User: The target is a DUF4440 domain-containing protein from Microbacteriaceae: MWDDDADRYAVVVAAEIALLSSEVRTDADRVQALLAPDFAEIGASGRRWLRTETVVELSNEDSRAVPETADWLFNELSPGIVLVNYRLIAEGRESRRSSIWQLSDSGPVLRFHQGTVIPG

The starting nanobody, numbered sequentially, is: QVQLVESGGSLVQPGGSLRLSCAASGRTSSLDAMGWFRQAPGKEREFVAAIYLVANYMNYADSAKGRFTLSRDNTKNTVYLQMNSLKPDDTAVYYCAASLPIANVRRPELYDYWGQGTQVTVSS

The predicted pose of the binder on its target:
Amino acid sequence: MWDDDADRYAVVVAAEIALLSSEVRTDADRVQALLAPDFAEIGASGRRWLRTETVVELSNEDSRAVPETADWLFNELSPGIVLVNYRLIAEGRESRRSSIWQLSDSGPVLRFHQGTVIPG
Amino acid sequence: QVQLVESGGSLVQPGGSLRLSCAASGRTSSLDAMGWFRQAPGKEREFVAAIYLVANYMNYADSAKGRFTLSRDNTKNTVYLQMNSLKPDDTAVYYCAASLPIANVRRPELYDYWGQGTQVTVSS
Repeated sequence: MWDDDADRYAVVVAAEIALLSSEVRTDADRVQALLAPDFAEIGASGRRWLRTETVVELSNEDSRAVPETADWLFNELSPGIVLVNYRLIAEGRESRRSSIWQLSDSGPVLRFHQGTVIPG
Repeated sequence: QVQLVESGGSLVQPGGSLRLSCAASGRTSSLDAMGWFRQAPGKEREFVAAIYLVANYMNYADSAKGRFTLSRDNTKNTVYLQMNSLKPDDTAVYYCAASLPIANVRRPELYDYWGQGTQVTVSS
């Protein structure tokens, strides 16, 4: 059941945007607080990144403006497990993003992220 | 180690407007959310609106949508609630709240810090 109600899923939207911001991305403690212990992601190149690799890579990143996002969709696969789709626009390039978030009273943690480039 | 001070509550007629302020002081750099709740006599504290500070992402209760607008000072230490088209049902004490990392801005039990409240009364 796909849902576009960003108000209902505001915690997921806010957490995703936080991870897109340089303020969070260059702060290893903040990044680690938002990532599940077994987090992994797949980059646009097809490379798979593990949690520690992602934290290190982000800590070395140059500052940048927060990318524009659009077309948010949500699917709560089970209680507290939310699949998210959105479109990301950065530096004239577009991609679709898929994330799986785990929600609890202690906050959201990202379990998985993958981006797919939208050809121009 | 964070203090919140609300101001701006007043008596207004139905249809009127008010702007509430919440100034945060102390160790504010770790705050993740700030928001407004309200409590009418004999009722439970009710979510009004909040902002996820890092994401700059705002969330409104249904009763507030279209009438109330959150904004913030560029310093990120002060949040404002512009309330328009006020109704008698909006009469309440309005509380500012702030939190470190938070799972859900709508849940009052998850907030770490609270102000003392400011009274808003909408009466003819």

Computation supplies both the structures and the verdicts on binding; nothing here is measured.

How does the nanobody fare with Y52F, A103S and V105F?

Model: Computed binding goes down sharply. In the starting design, our template, Tyr52 rests against target Ala10, Val11 and Ala14, and Ala103 against target Asp105, while Val105 has no lasting contact. The mutant cannot be placed reliably, so the cause is unclear.

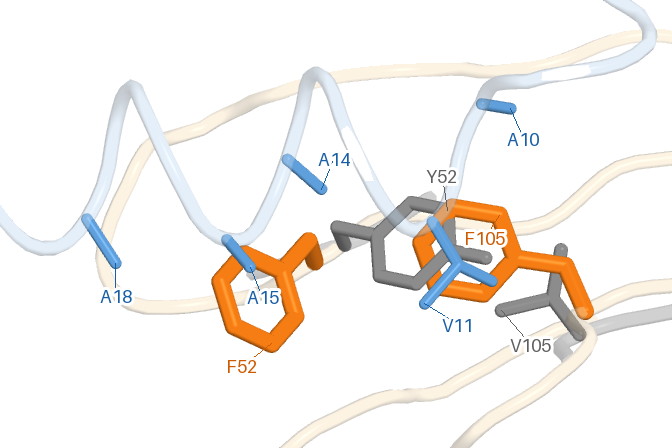
Y52F and V105F near target Ala10, Val11 and Ala14, with old side chains gray, new ones orange and target residues blue. Each close-up shows one of several predicted models, with close polar atoms joined by dashes; a bond that most other predictions lack is treated as absent in the text.

User: What about Y52V, A55R and L110F?

Model: They are strongly disfavored by the calculation, with no dependable binding arrangement. The template's Ala55 sits against target Ala14 and Ile17, a nonpolar spot that may not accommodate arginine. Valine may also cover less of the helix than Tyr52 does. Leu110 only grazes target Asp105.

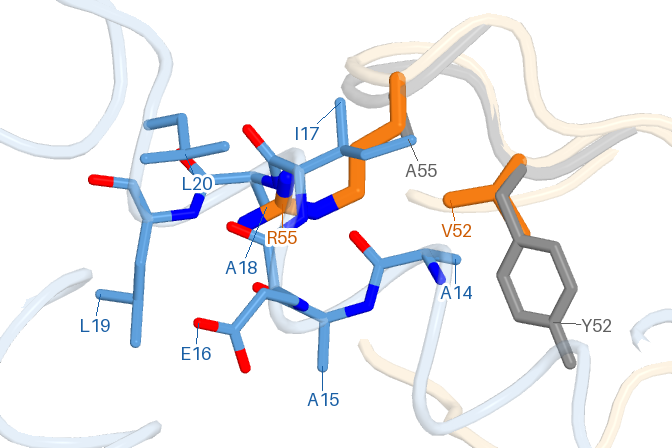
A55R and Y52V overlaid on the template's pose, near target Ala14, Ile17 and Ala18.

User: And Y52Q with Y57M?

Model: This mutant is predicted to bind far worse, and its placement is uncertain. It removes two aromatic rings from the target helix, including Tyr57 over target Ala10 and Val13. Flexible side chains may cover that surface less well.

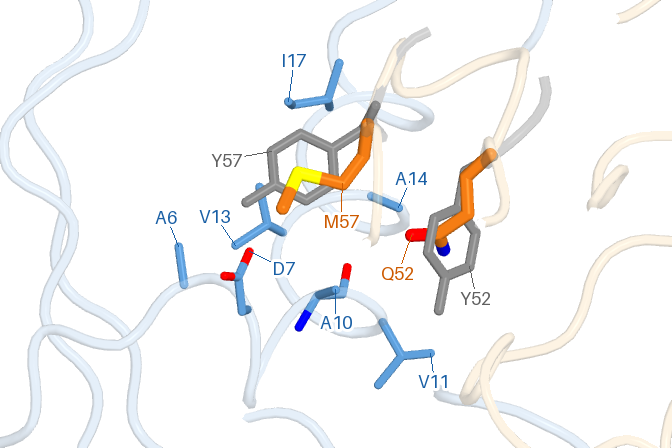
Y57M and Y52Q overlaid on the template's pose, near target Ala10, Val11, Val13 and Ala14.

User: What do Y57F and R106H do?

Model: The pair is predicted to be beneficial and becomes the template. Phe57 keeps target Ala10 and Val13 and adds Ala6, while binder position 106 makes no stable contact either way. Binder Ala103 leaves target Asp105, but Ile102 gains target Ala15, Leu34 and Pro108. The extra nonpolar contact may explain the gain.

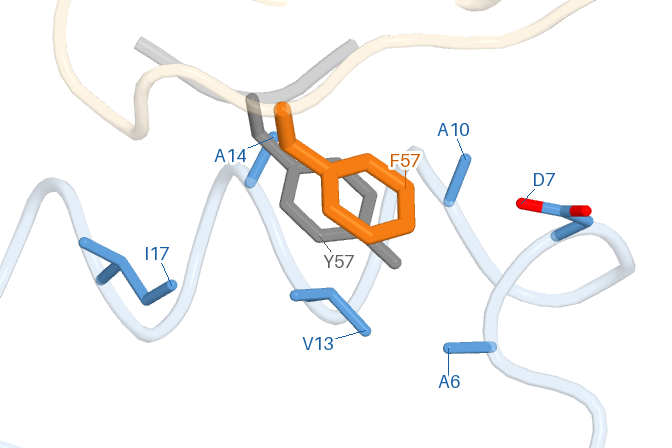
Y57F beside target Ala6, Ala10 and Val13.

User: How about F57Y with P101I?

Model: Computed binding goes up, making this the template. Tyr57 gives up target Ala6 but hydrogen-bonds to Asp7, still covering Ala10 and Val13. In CDR3, Ile101 brushes target Asp105 and Ser106, where proline had no lasting contact. Since the earlier gain came with removing Tyr57, Ile101 may be what helps, though it is not tested alone.

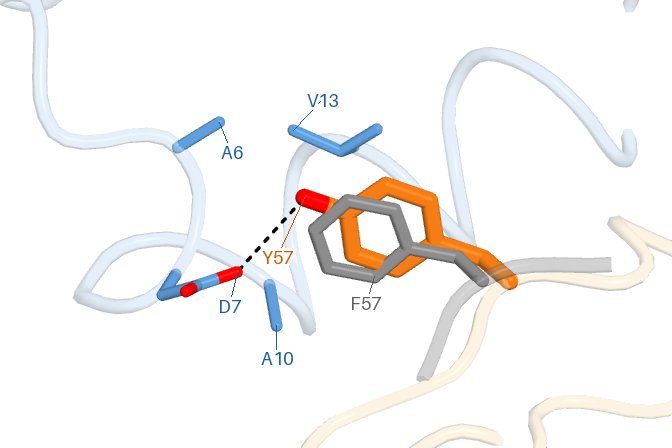
F57Y beside target Ala6, Asp7, Ala10 and Val13.

User: What happens with Y57S, N59Q and R107K?

Model: Together they are predicted to be neutral, so the template stays. Ser57 loses the tyrosine's contacts, and Gln59 keeps target Ala10 but drops the hydrogen bond to the Asp7 backbone. Binder Lys65 also loses its salt bridge to Asp7. However, Lys107 preserves the bridge to target Asp105, and Ile102 gains target Ala14. The contacts around Asp7 seem dispensable here.

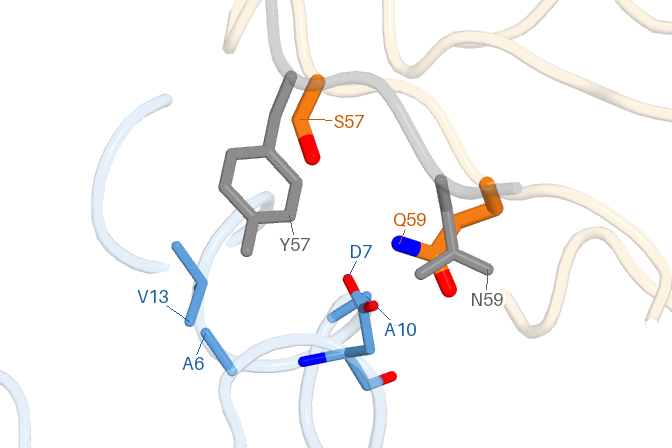
Y57S and N59Q near target Asp7, Ala10 and Val13.

User: And D32T, Y57G and A103V?

Model: The calculation heavily disfavors them. The nanobody sits differently: Thr32 lacks the aspartate's salt bridge to target Arg30, and Gly57 only skims target Asp7 and Ala10. Val103 meets target Ala15, Leu34 and Pro108, whereas alanine grazed Val11. Its bulk may displace the binder, or glycine may loosen CDR2.

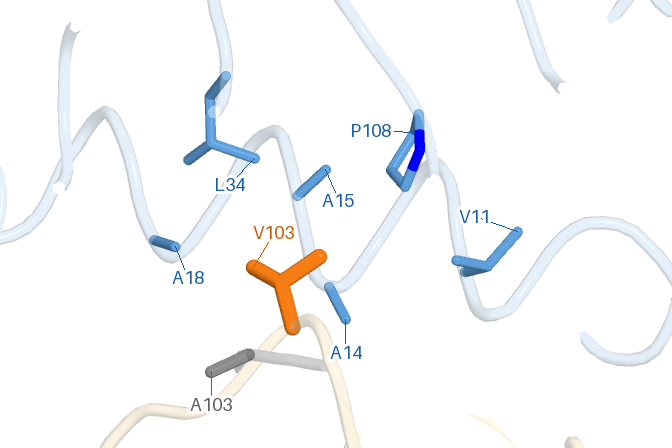
A103V near target Ala15, Leu34 and Pro108, with the template overlaid on the new pose.

User: What of V105T, L110E and D112N?

Model: Computed binding falls steeply. Binder positions 105 and 112 have no lasting target contact before or after, and Glu110 loses leucine's light touch on target Asp105. That small loss explains little, but repulsion between the two carboxylates is plausible.

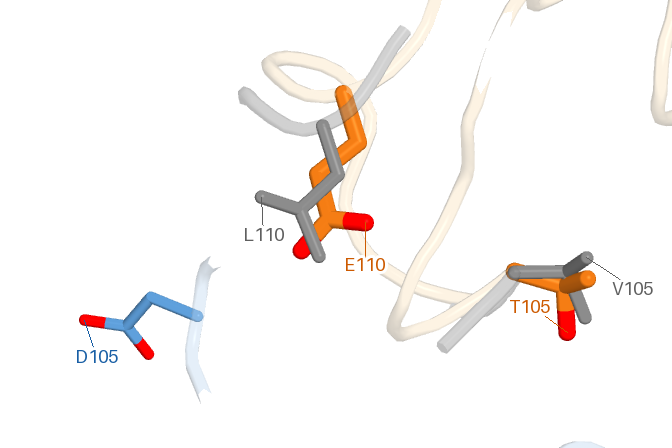
L110E and V105T, shown with target Asp105.

User: How do Y52W and A55T fare?

Model: They are predicted to be highly deleterious, and no trustworthy complex emerges. Both enlarge side chains that meet target Ala14, so crowding against the helix is a possible cause.

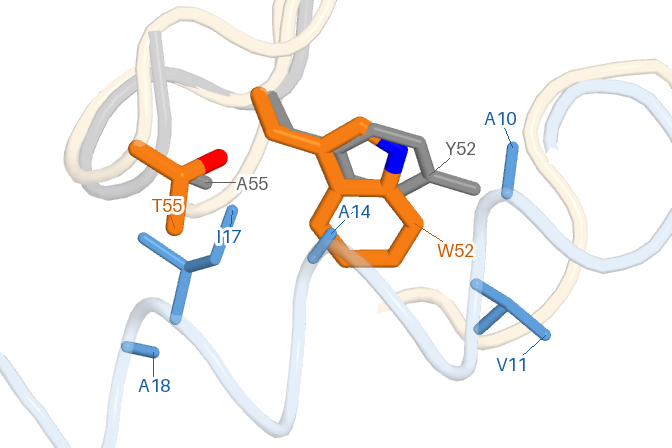
Y52W and A55T overlaid on the template's pose, near target Ala10, Val11, Ala14 and Ile17.

User: And V54M with R107N?

Model: The mutant is predicted to bind much worse. Met54 keeps valine's contact with target Ala18 and reaches Glu23 and Val24, but neutral Asn107 loses the salt bridge to target Asp105. Since lysine was tolerated there, the missing charge is a reasonable suspect, although methionine may contribute.

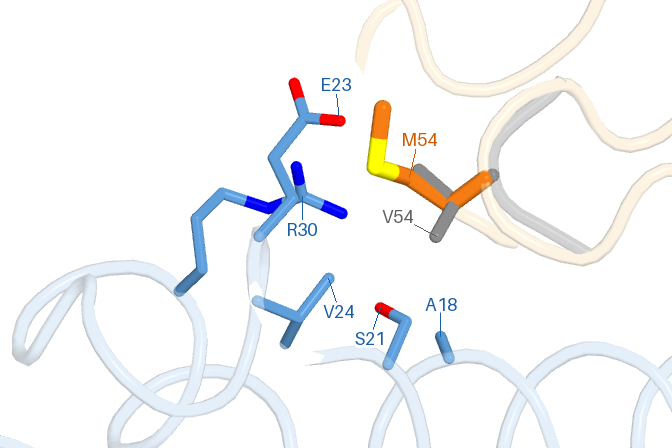
V54M near target Ala18, Glu23 and Val24.

User: What about Y52K and A55N?

Model: Computed binding drops a long way, with no reliable docking position. Charged and polar groups replace side chains lying on target Ala10, Val11, Ala14 and Ile17, whose hydrocarbon side chains could not compensate them for shedding water.

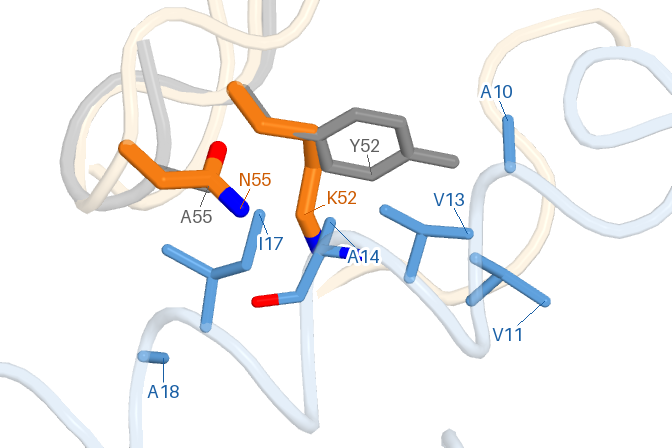
Y52K and A55N overlaid on the template's pose, near target Ala10, Val11, Ala14 and Ile17.

User: What do D32S, M34I and H106R do?

Model: This mutant is favored by the calculation and becomes the template. Ser32 gives up the salt bridge to target Arg30, and binder positions 34 and 106 have no stable target contact before or after. The contacts do not explain the gain; loop shape or a more positive charge facing an acidic target might.

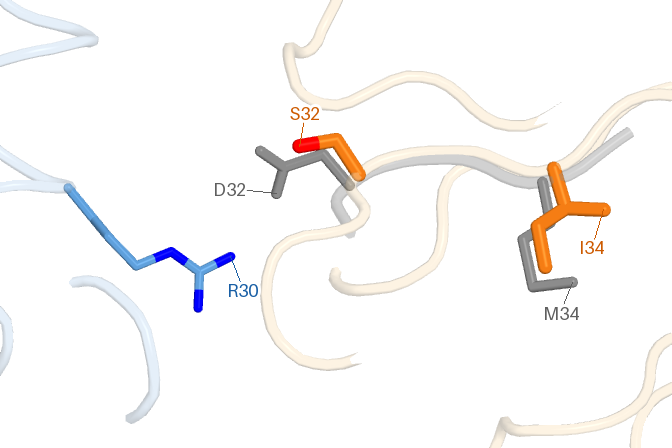
D32S and M34I, shown with target Arg30.

User: And A103S with L110E?

Model: The pair is predicted to bind worse. Ser103 grazes target Val11 just as alanine does, but Glu110 abandons target Asp105, and Arg107 loses its salt bridge there, again suggesting a charge conflict. Binder Tyr52 also loses target Val11 and Asn59 loses Ala10, while Ile102 gains target Val11 and Ala14.

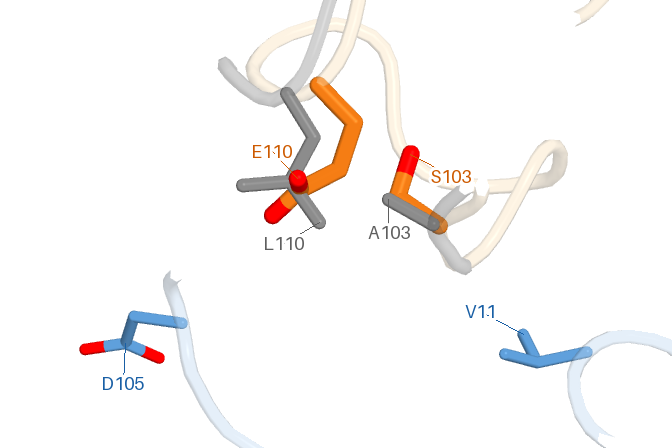
A103S and L110E near target Val11 and Asp105.

User: How about Y52M and A55L?

Model: They are predicted to be severely deleterious, leaving the binder's position uncertain. Both are hydrophobic, so matching the nonpolar surface around target Ala14 is apparently not enough. The flat ring at 52, the small residue at 55, or both may matter.

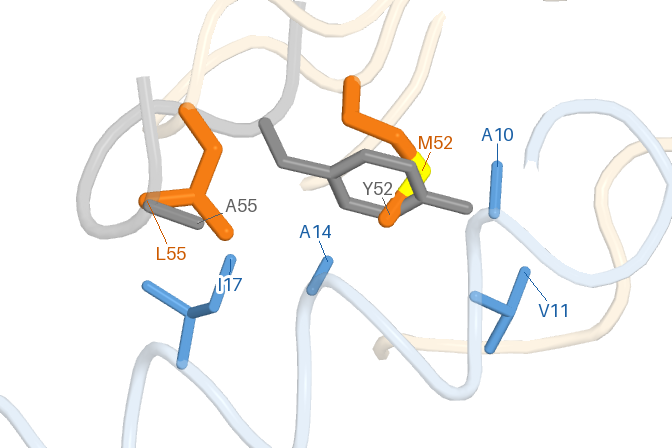
A55L and Y52M overlaid on the template's pose, near target Ala10, Val11, Ala14 and Ile17.

User: And Y52F, M58A and I102L?

Model: Computed binding goes down greatly. Phe52 retains target Ala10, Val11 and Ala14, Leu102 retains Ala15 and Pro108, and Ala58 gains a faint contact with target Asp7. These contacts leave the loss unexplained; the missing hydroxyl or altered loop support could be responsible.

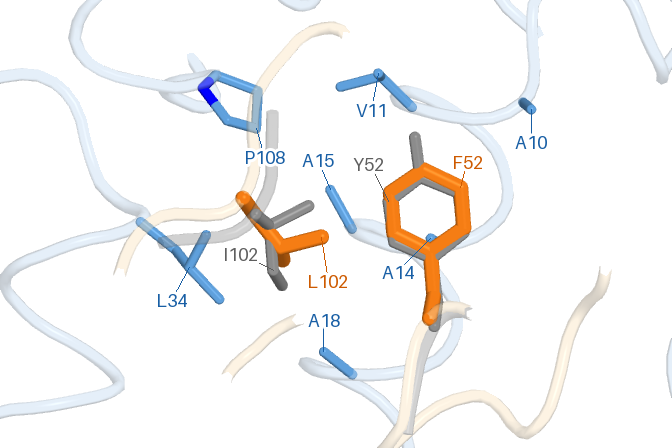
I102L and Y52F near target Ala10, Val11, Ala14, Ala15 and Pro108.

User: Which design is best overall, and what does this target want?

Model: The best carries D32S, M34I and P101I, with Tyr57 and Arg106 restored: QVQLVESGGSLVQPGGSLRLSCAASGRTSSLSAIGWFRQAPGKEREFVAAIYLVANYMNYADSAKGRFTLSRDNTKNTVYLQMNSLKPDDTAVYYCAASLIIANVRRPELYDYWGQGTQVTVSS

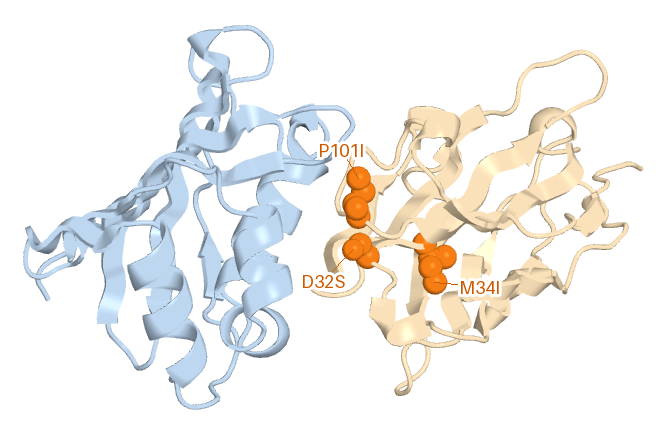
The final complex, with the target pale blue, the binder pale orange and side chains that differ from the start as orange spheres.

Its interface is confidently modelled, and it is predicted to bind far better than the start.

The predictions favor covering the target helix from Ala10 to Ala18 with the binder's Tyr52, small Ala55, and nonpolar Val54 and Ile102, the last also reaching target Pro108. Around target Asp105 and Ser106, they favor arginine or lysine at binder position 107, with hydrophobic Ile101 and Leu110. Binder Tyr57, Asn59 and Lys65, around target Asp7 and Ala10, appear less critical, and the bridge to target Arg30 is expendable.

The calculations argue against replacing Tyr52, enlarging Ala55, neutralizing position 107 or placing glutamate at 110. Each of these replacements comes with others, so its individual effect remains an inference.